# Mutating a nanobody against the toxin CcdB

Target, the bacterial toxin CcdB: MARFDVYRNEHAASSKRFPYLLSVQSELLEDLRTCVVIPLGKAATVSGKPMEKLMPAVTLDGDTWVMYTPELAAVPVAILRKRVGNLQDQRHAILGAIDFLFSGI

Starting nanobody, numbered sequentially along the chain: QVQLVESGGGLVQPGGSLRLSCAASGFSLSDASLYWVRQAPGKGPEWLSHMGFFMGTIKYTDSVKGRFTISRDNAKNTLYLQMNSLKPDDTAVYYCVALDFSEDPKRYWGQGTQVTVSS

A model of the two together, with the target as the first chain:
């Protein structure tokens, strides 16, 4: 498991809304039983104010997905089985969104 | 027709408390990711708190952690923000925001409620 690996979300309750899970946990923490992930899903139809840096778009295999950064959560490593890619090359946008999550701006 | 209507704002002294309410109609809060956002005069919007849909986690930004509490009542389809230990820097228009996942995702903003913290 490497940082910024993307896994298929195989949990039926959320897989329609969030087809993929992006791992953002440091590789130095790979011995833990949990992994911090951010779900990826379709872009929302915006009503009102524009989207901010908090929920950036990323590209996975030529398709555009939105990081739902506020949904960041720890999940059991055992559910992260089907790796579909890695987003290391987009790490600046990913880390920027995480910083934005905690600063609020 | 979807609506989010905030209420409970007003004038309060520093150190005081307010509870904001956000009544939702046209969708269920249980199908949504829920947020409180504020915007002070001359500043950009600041995301304060989130109640997650994916894993049900609750998050706060550092500026409000320990002072503000997000909650909801699904039977009333209403989101709350309990604000304690208010400071003048908390003066802003407060918005509730919902990201409705019942179908393709849609984001809705309320009209906002003014909170003024002044002696």
């Amino acid at each position: 498991m490497a940082r910024f690996d993307v896994y298929r979300n195989e949990h039926a309750a959320s897989s329609k809304r969030f087809p993929y899970l992006l791992s953002v946990q440091s590789e130095l923490l790979e011995d833990l039983r949990t992994c911090v992930v951010i779900p990826l899903g379709k872009a929302a139809t915006v009503s009102g104010k524009p989207m901010e840096k908090l929920m950036p778009a990323v590209t996975l295999d030529g398709d555009t997905w939105v990081m739902y950064t506020p949904e960041l959560a720890a999940v059991p490593v055992a559910i992260l089985r089907k790796r579909v890619g890695n987003l290391q090359d987009q790490r600046h946008a990913i880390l920027g969104a995480i910083d934005f999550l905690f600063s609020g701006i | 027709q979807v609506q989010l209507v905030e209420s409970g704002g007003g004038l309060v002294q520093p150190g005081g408390s307010l509870r904001l309410s956000c009544a939702a109609s046209g969708f269920s809060l249980s199908d949504a990711s829920l947020y409180w956002v504020r915007q002070a005069p001359g500043k950009g919007p600041e995301w304060l708190s989130h109640m997650g849909f994916f894993m049900g986690t609750i998050k706060y930004t550092d500026s409000v952690k320990g002072r503000f509490t997000i909650s909801r009542d699904n039977a009333k389809n209403t989101l709350y923000l309990q604000m304690n230990s208010l400071k003048p820097d908390d003066t802003a228009v407060y918005y509730c925001v919902a990201l409705d996942f019942s179908e393709d995702p849609k984001r809705y903003w309320g009209q906002g409620t003014q909170v003024t913290v002044s002696s």

Every complex described here was modeled, and every binding outcome is a prediction from those models rather than a measurement.

## 1. K106R

The starting design served as the first reference. Its CDR3 residue K106 only grazed the target's A44 and T45. The calculation had no real preference between lysine and arginine, so the reference stayed. Arginine rested against the target's T45, but keeping the charge and adding a little contact apparently changed too little to matter.

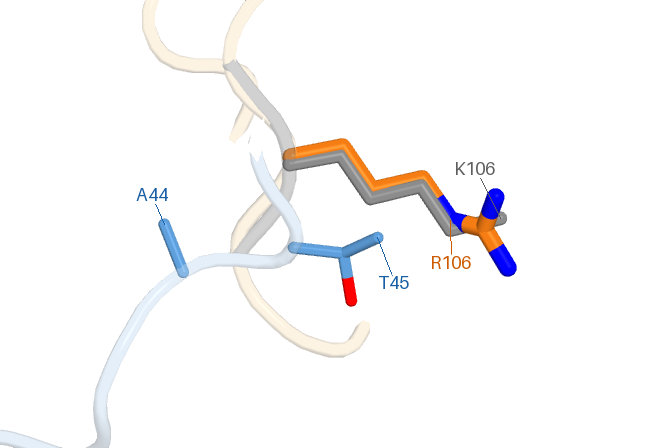
K106R beside the target's A44 and T45, with the old side chain in gray, the new one in orange and target residues in blue. Each close-up shows one of several predicted models, with close polar atoms joined by dashes; the text goes by what most predictions agree on, which may be fewer bonds.

## 2. G52T

G52, in CDR2, made only glancing contact with the target's E71. Threonine was disfavored by the calculation, and the variant had no reliable modeled pose. There may be little room for a side chain here, or the loop may need a backbone shape that glycine adopts most easily.

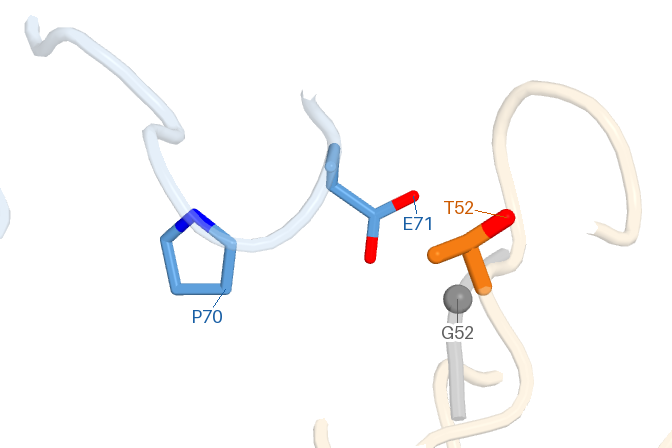
G52T with the target's P70 and E71.

## 3. S102P

In CDR3, S102 formed a hydrogen bond to the target's R17 through its backbone. The calculation disfavored proline, and the nanobody could not be placed with confidence. Proline restricts the backbone and lacks an amide hydrogen, either of which could have upset this stretch of the loop.

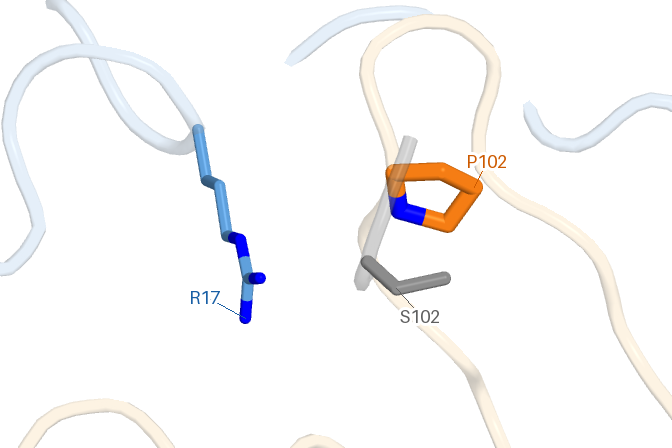
S102P with the target's R17.

## 4. F54I

F54 of CDR2 nestled among the target's S14, F18, L21, P39, E71, A73 and V75, while its backbone hydrogen-bonded to E71. Isoleucine was strongly disfavored and gave no dependable pose. Being hydrophobic was evidently not enough: a shorter, branched side chain probably could not fill this largely nonpolar pocket as the flat ring did.

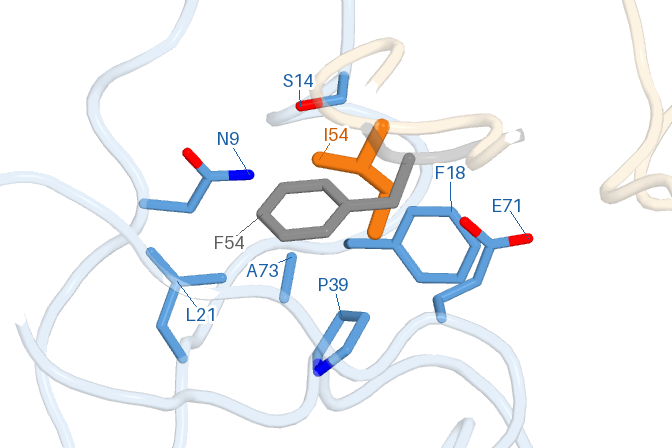
F54I among the target's S14, F18, L21, P39, E71, A73 and V75's neighbor N9.

## 5. Y35G

Y35, in CDR1, lay against the target's M55 and P70. Removing its side chain left the prediction about level, and the reference was unchanged. Glycine made no lasting target contact, and the nanobody's H50 stopped packing against the target's E71. Tyrosine thus seemed to offer little net benefit, perhaps because its polar hydroxyl offset what the ring gained.

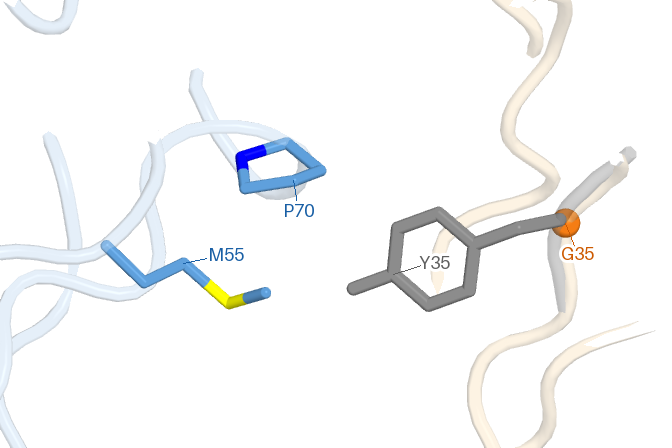
Y35G with the target's M55 and P70.

## 6. R107E

R107 of CDR3 made backbone-to-backbone hydrogen bonds with the target's T45 and S47 and leaned on its M51. The charge reversal was favored by the calculation and became the new reference.

Glutamate kept the T45 bond, lost the S47 bond and packed against the target's V46 instead of M51. The nanobody's W109 also lost its contact with the target's K49. These changes do not explain the gain. A negative charge may suit the neighborhood of K49 better, although no salt bridge appeared.

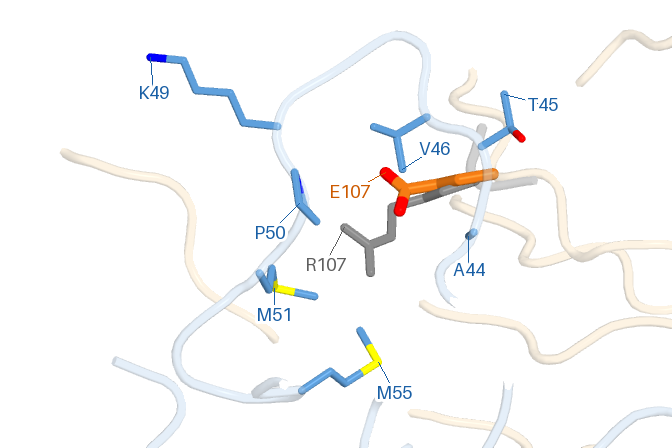
R107E with the target's T45, V46, K49 and M51.

## 7. L99S

The CDR3 residue L99 packed against the target's Y68. The calculation disfavored serine, which held no consistent contact with the target. The nanobody's F53 and F101 also lost their packing on the target's F18 and Y68, respectively. New framework contacts with the target's S47, K49 and M51 did not compensate, suggesting that nonpolar bulk at position 99 supports the surrounding aromatic packing.

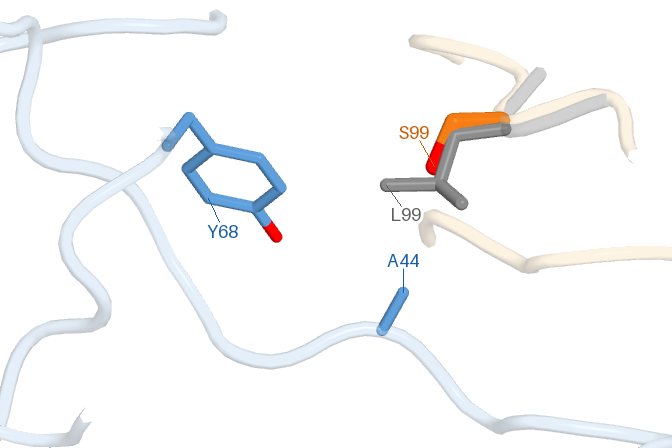
L99S with the target's A44 and Y68.

## 8. Y35F

In the current reference, the nanobody's Y35 touched the target's P70. Phenylalanine was favored, and this variant took over as the reference. Its ring reached the target's M51 and M55 as well as P70. Methionine and proline make a greasy surface, which plausibly suits a ring without a hydroxyl. That would also explain why deleting tyrosine had cost so little.

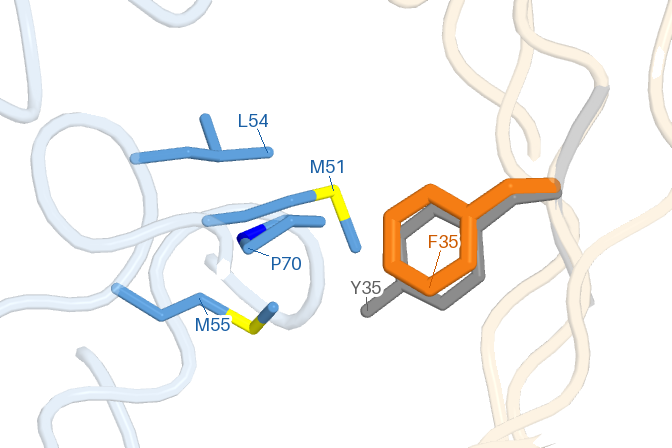
Y35F with the target's M51, L54, M55 and P70.

## 9. E107H

The nanobody's E107 packed on the target's V46 and shared a backbone hydrogen bond with T45. Histidine was heavily disfavored by the calculation.

The T45 bond survived, but the side chain turned to the target's M51, as arginine had. The nanobody's F35 lost M51, while its W47 gained that contact and lost hydrogen bonds to the backbone of the target's F100 and L101. Losing the negative charge and crowding M51 may both have contributed.

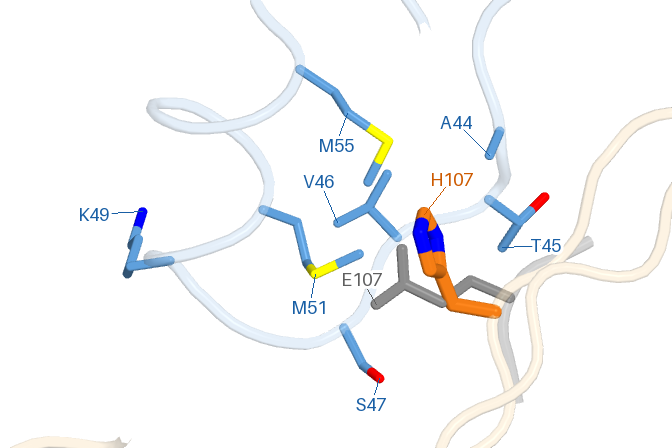
E107H with the target's T45, V46, K49 and M51.

## 10. S102V

By this stage, the nanobody's S102 only brushed the target's R17. The calculation disfavored valine by a wide margin. It touched R17 just as lightly, and the losses lay elsewhere: the framework's E46 and W47 gave up contacts with the target's G104, and W47 lost its bond to the backbone of F100. A branched residue may have reshaped CDR3 and shifted the whole nanobody, though the local contacts did not show how.

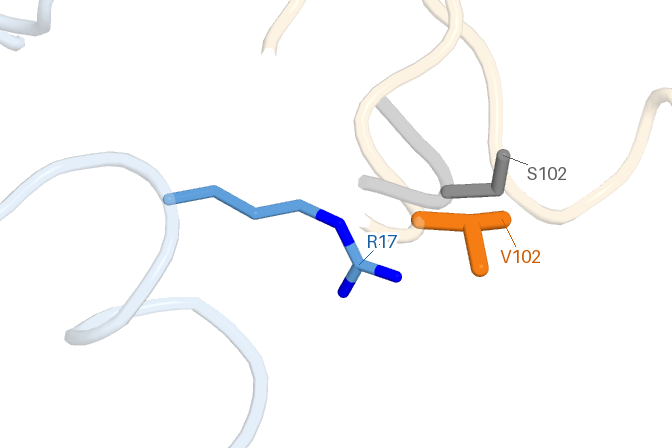
S102V with the target's R17.

## 11. S102E

This mutation put a negative charge in place of the same serine, at the edge of the target's R17. It was disfavored by the calculation. Glutamate did form a salt bridge with R17, but the nanobody's E46 came away from the target's G104 and I105, and W47 lost its backbone bond to G104. As with proline and valine, replacing the small serine seemed to disturb the overall fit, and an attractive local pair did not repay that.

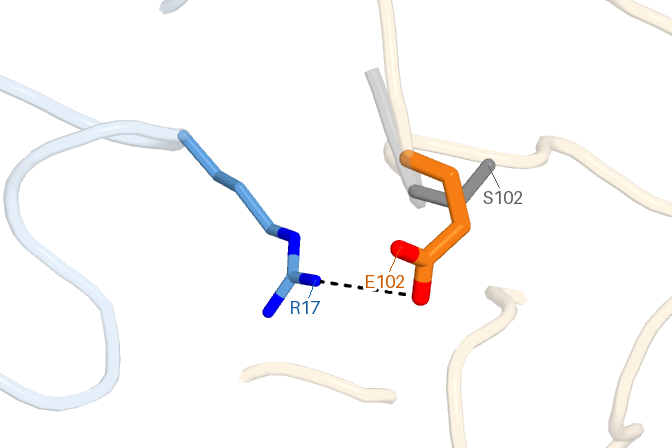
S102E with the target's R17.

## 12. G52R

The nanobody's G52 sat at the fringe of the target's E71. Arginine was strongly disfavored, and no trustworthy pose emerged. Despite the opposite charge nearby, the result echoed threonine, strengthening the inference that this position needs glycine's small size or backbone freedom.

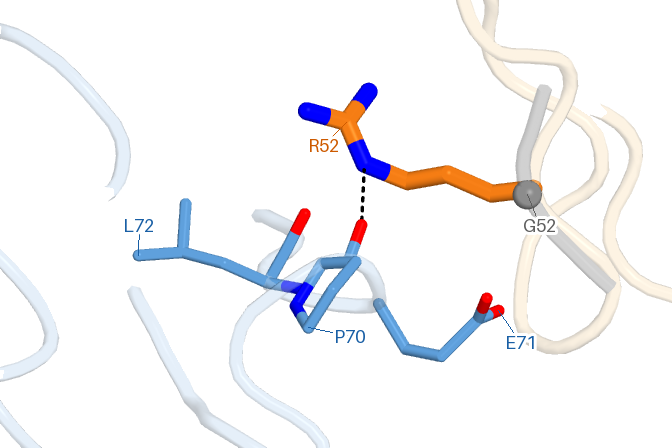
G52R with the target's P70, E71 and L72.

## 13. F35R

The nanobody's F35 covered the target's M51, M55 and P70. The calculation disfavored arginine, which only skimmed the two methionines. The nanobody's L99 also lost a contact it had been making with the target's M55, and new contacts elsewhere with the target's S47, K49 and M51 did not make up the difference. A charged group was probably a poor match for this nonpolar patch.

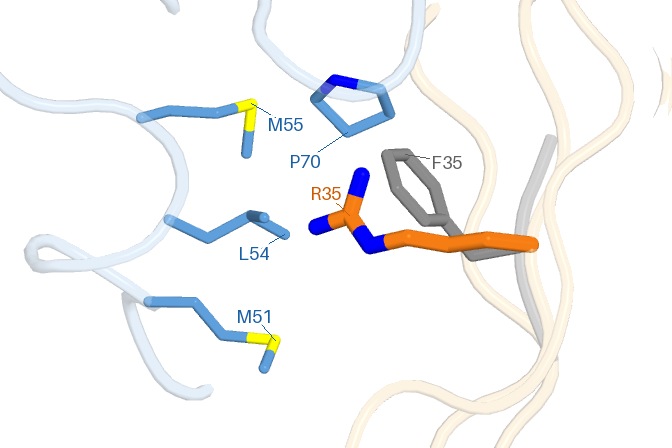
F35R with the target's M51, L54, M55 and P70.

## 14. P105L

P105, in CDR3, rested on the target's K42 and A44 and made a backbone-to-backbone hydrogen bond with T45. Leucine was sharply disfavored and left the pose uncertain. Proline's rigid ring may hold CDR3 in the shape needed to run alongside this target loop.

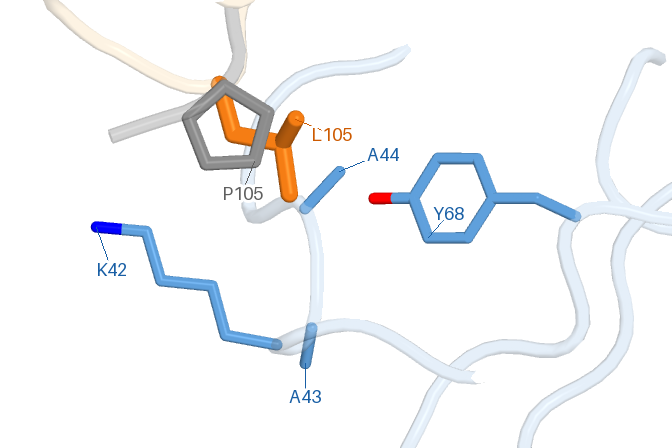
P105L with the target's K42, A43, A44 and Y68.

## 15. S33T

S33 of CDR1 hydrogen-bonded to the target's E71. Although threonine adds only a methyl group, the calculation strongly disfavored it and found no convincing pose. The hydroxyl was still available, so the likely problem was crowding, or a branch that kept it from pointing toward E71.

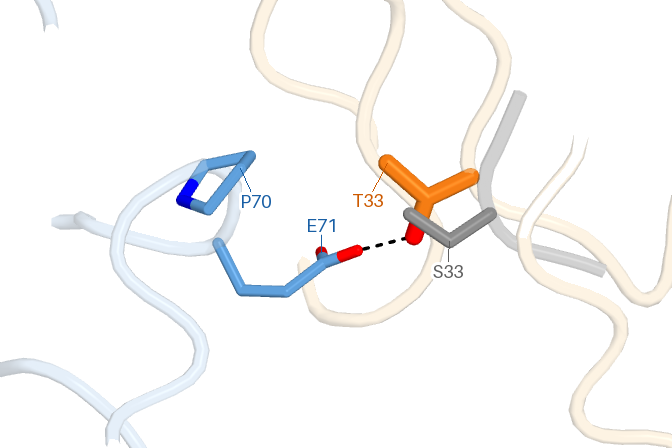
S33T with the target's P70 and E71.

## 16. D104F

In CDR3, D104 formed a salt bridge with the target's K42. Phenylalanine was heavily disfavored, with no well-defined complex. The mutation removed the charge pair and put a large nonpolar ring beside a lysine, and either change could have been responsible.

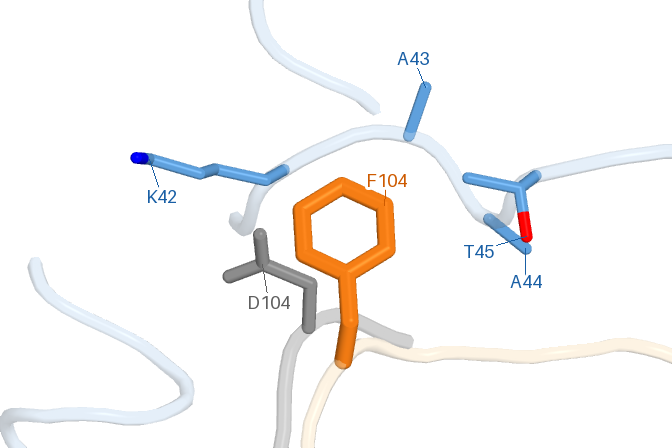
D104F with the target's K42, A43, A44 and T45.

## 17. P105R

This variant again replaced the nanobody's P105, which lay along the target's K42, A44 and T45. The calculation came down strongly against arginine.

It kept those contacts and added packing and a hydrogen bond with the target's R17, while the nanobody's E107 gained a bond to the target's S47. However, the nanobody's D104 lost its salt bridge to K42, and its E46 and W47 lost contacts at the target's C-terminus. As with leucine, losing proline's rigidity was a plausible cause, perhaps compounded by positive charge near R17 and K42.

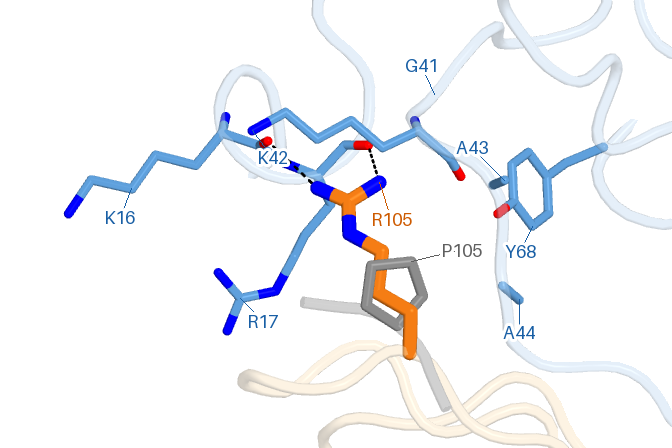
P105R with the target's R17, K42, A44 and Y68.

## 18. L99I

The nanobody's L99 lay against the target's M55 and Y68. Its isomer isoleucine was favored by the calculation and carried forward as the reference. It touched the same residues, so the contacts alone do not explain the gain. Isoleucine kept the nonpolar bulk that serine lacked, and its branching may have fitted more snugly or steadied the base of CDR3.

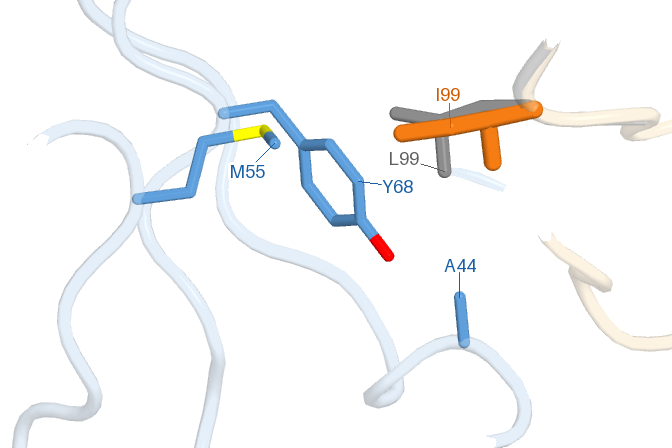
L99I with the target's A44, M55 and Y68.

## 19. F53L

F53, in CDR2, packed against the target's R17 and F18 and hydrogen-bonded to E71 through its backbone. The calculation favored leucine, making this variant the reference. Leucine gave up F18 but retained the R17 and E71 contacts, and the nanobody's D31 gained a salt bridge with R17. The smaller side chain may have left room for that pair to form.

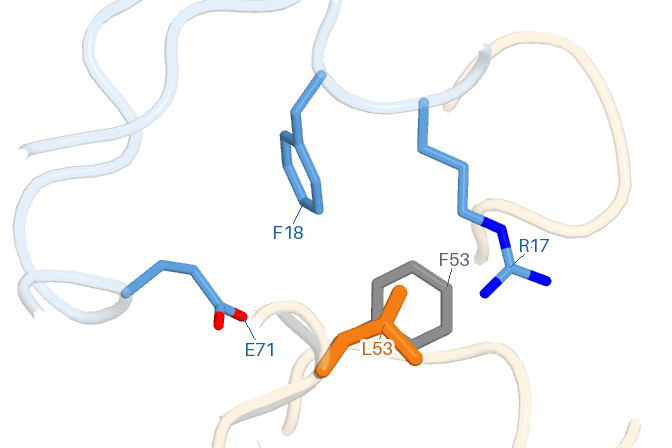
F53L with the target's R17, F18 and E71.

## The resulting design

The best design carried Y35F+F53L+L99I+R107E. The calculation favored it strongly over the starting nanobody and modeled its interface with confidence.

Final sequence: QVQLVESGGGLVQPGGSLRLSCAASGFSLSDASLFWVRQAPGKGPEWLSHMGLFMGTIKYTDSVKGRFTISRDNAKNTLYLQMNSLKPDDTAVYYCVAIDFSEDPKEYWGQGTQVTVSS

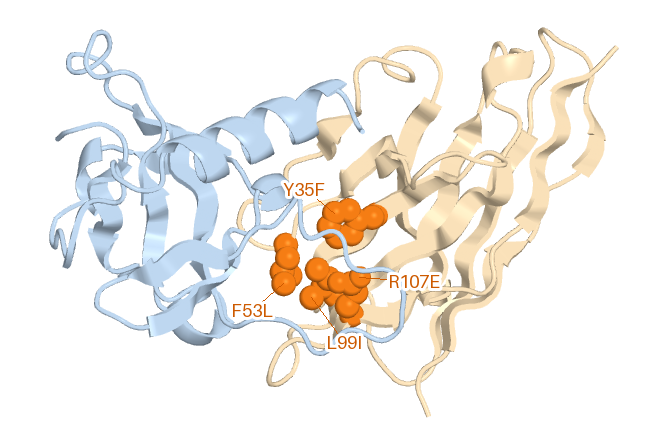
The whole final complex, with the target in pale blue, the nanobody in pale orange and the side chains that differ from the start as orange spheres.

## What CcdB wants from a binder

The predictions favored nonpolar side chains of the right shape on the binder: phenylalanine at 54 for the pocket lined by the target's F18, L21, P39, A73 and V75, phenylalanine at 35 over its M51, M55 and P70, and isoleucine at 99 against its M55 and Y68. At binder position 53, leucine was preferred to phenylalanine.

The favored design paired the binder's S33 with the target's E71, D104 with K42, and D31 with R17. Glutamate was the preferred residue tried at binder position 107, beside the target's V46. The binder's F101 covered the target's R17, F18 and Y68, while its E46, W47, K59, T61 and D62 held the target's C-terminal end, though none of these was mutated.

The predictions argued against enlarging the binder's G52 or S33, replacing its S102, D104 or P105, shrinking F54, or putting polar side chains such as arginine at 35 and serine at 99. They also disfavored variants that added a local salt bridge or hydrogen bond while loosening the framework's hold on the target's C-terminus.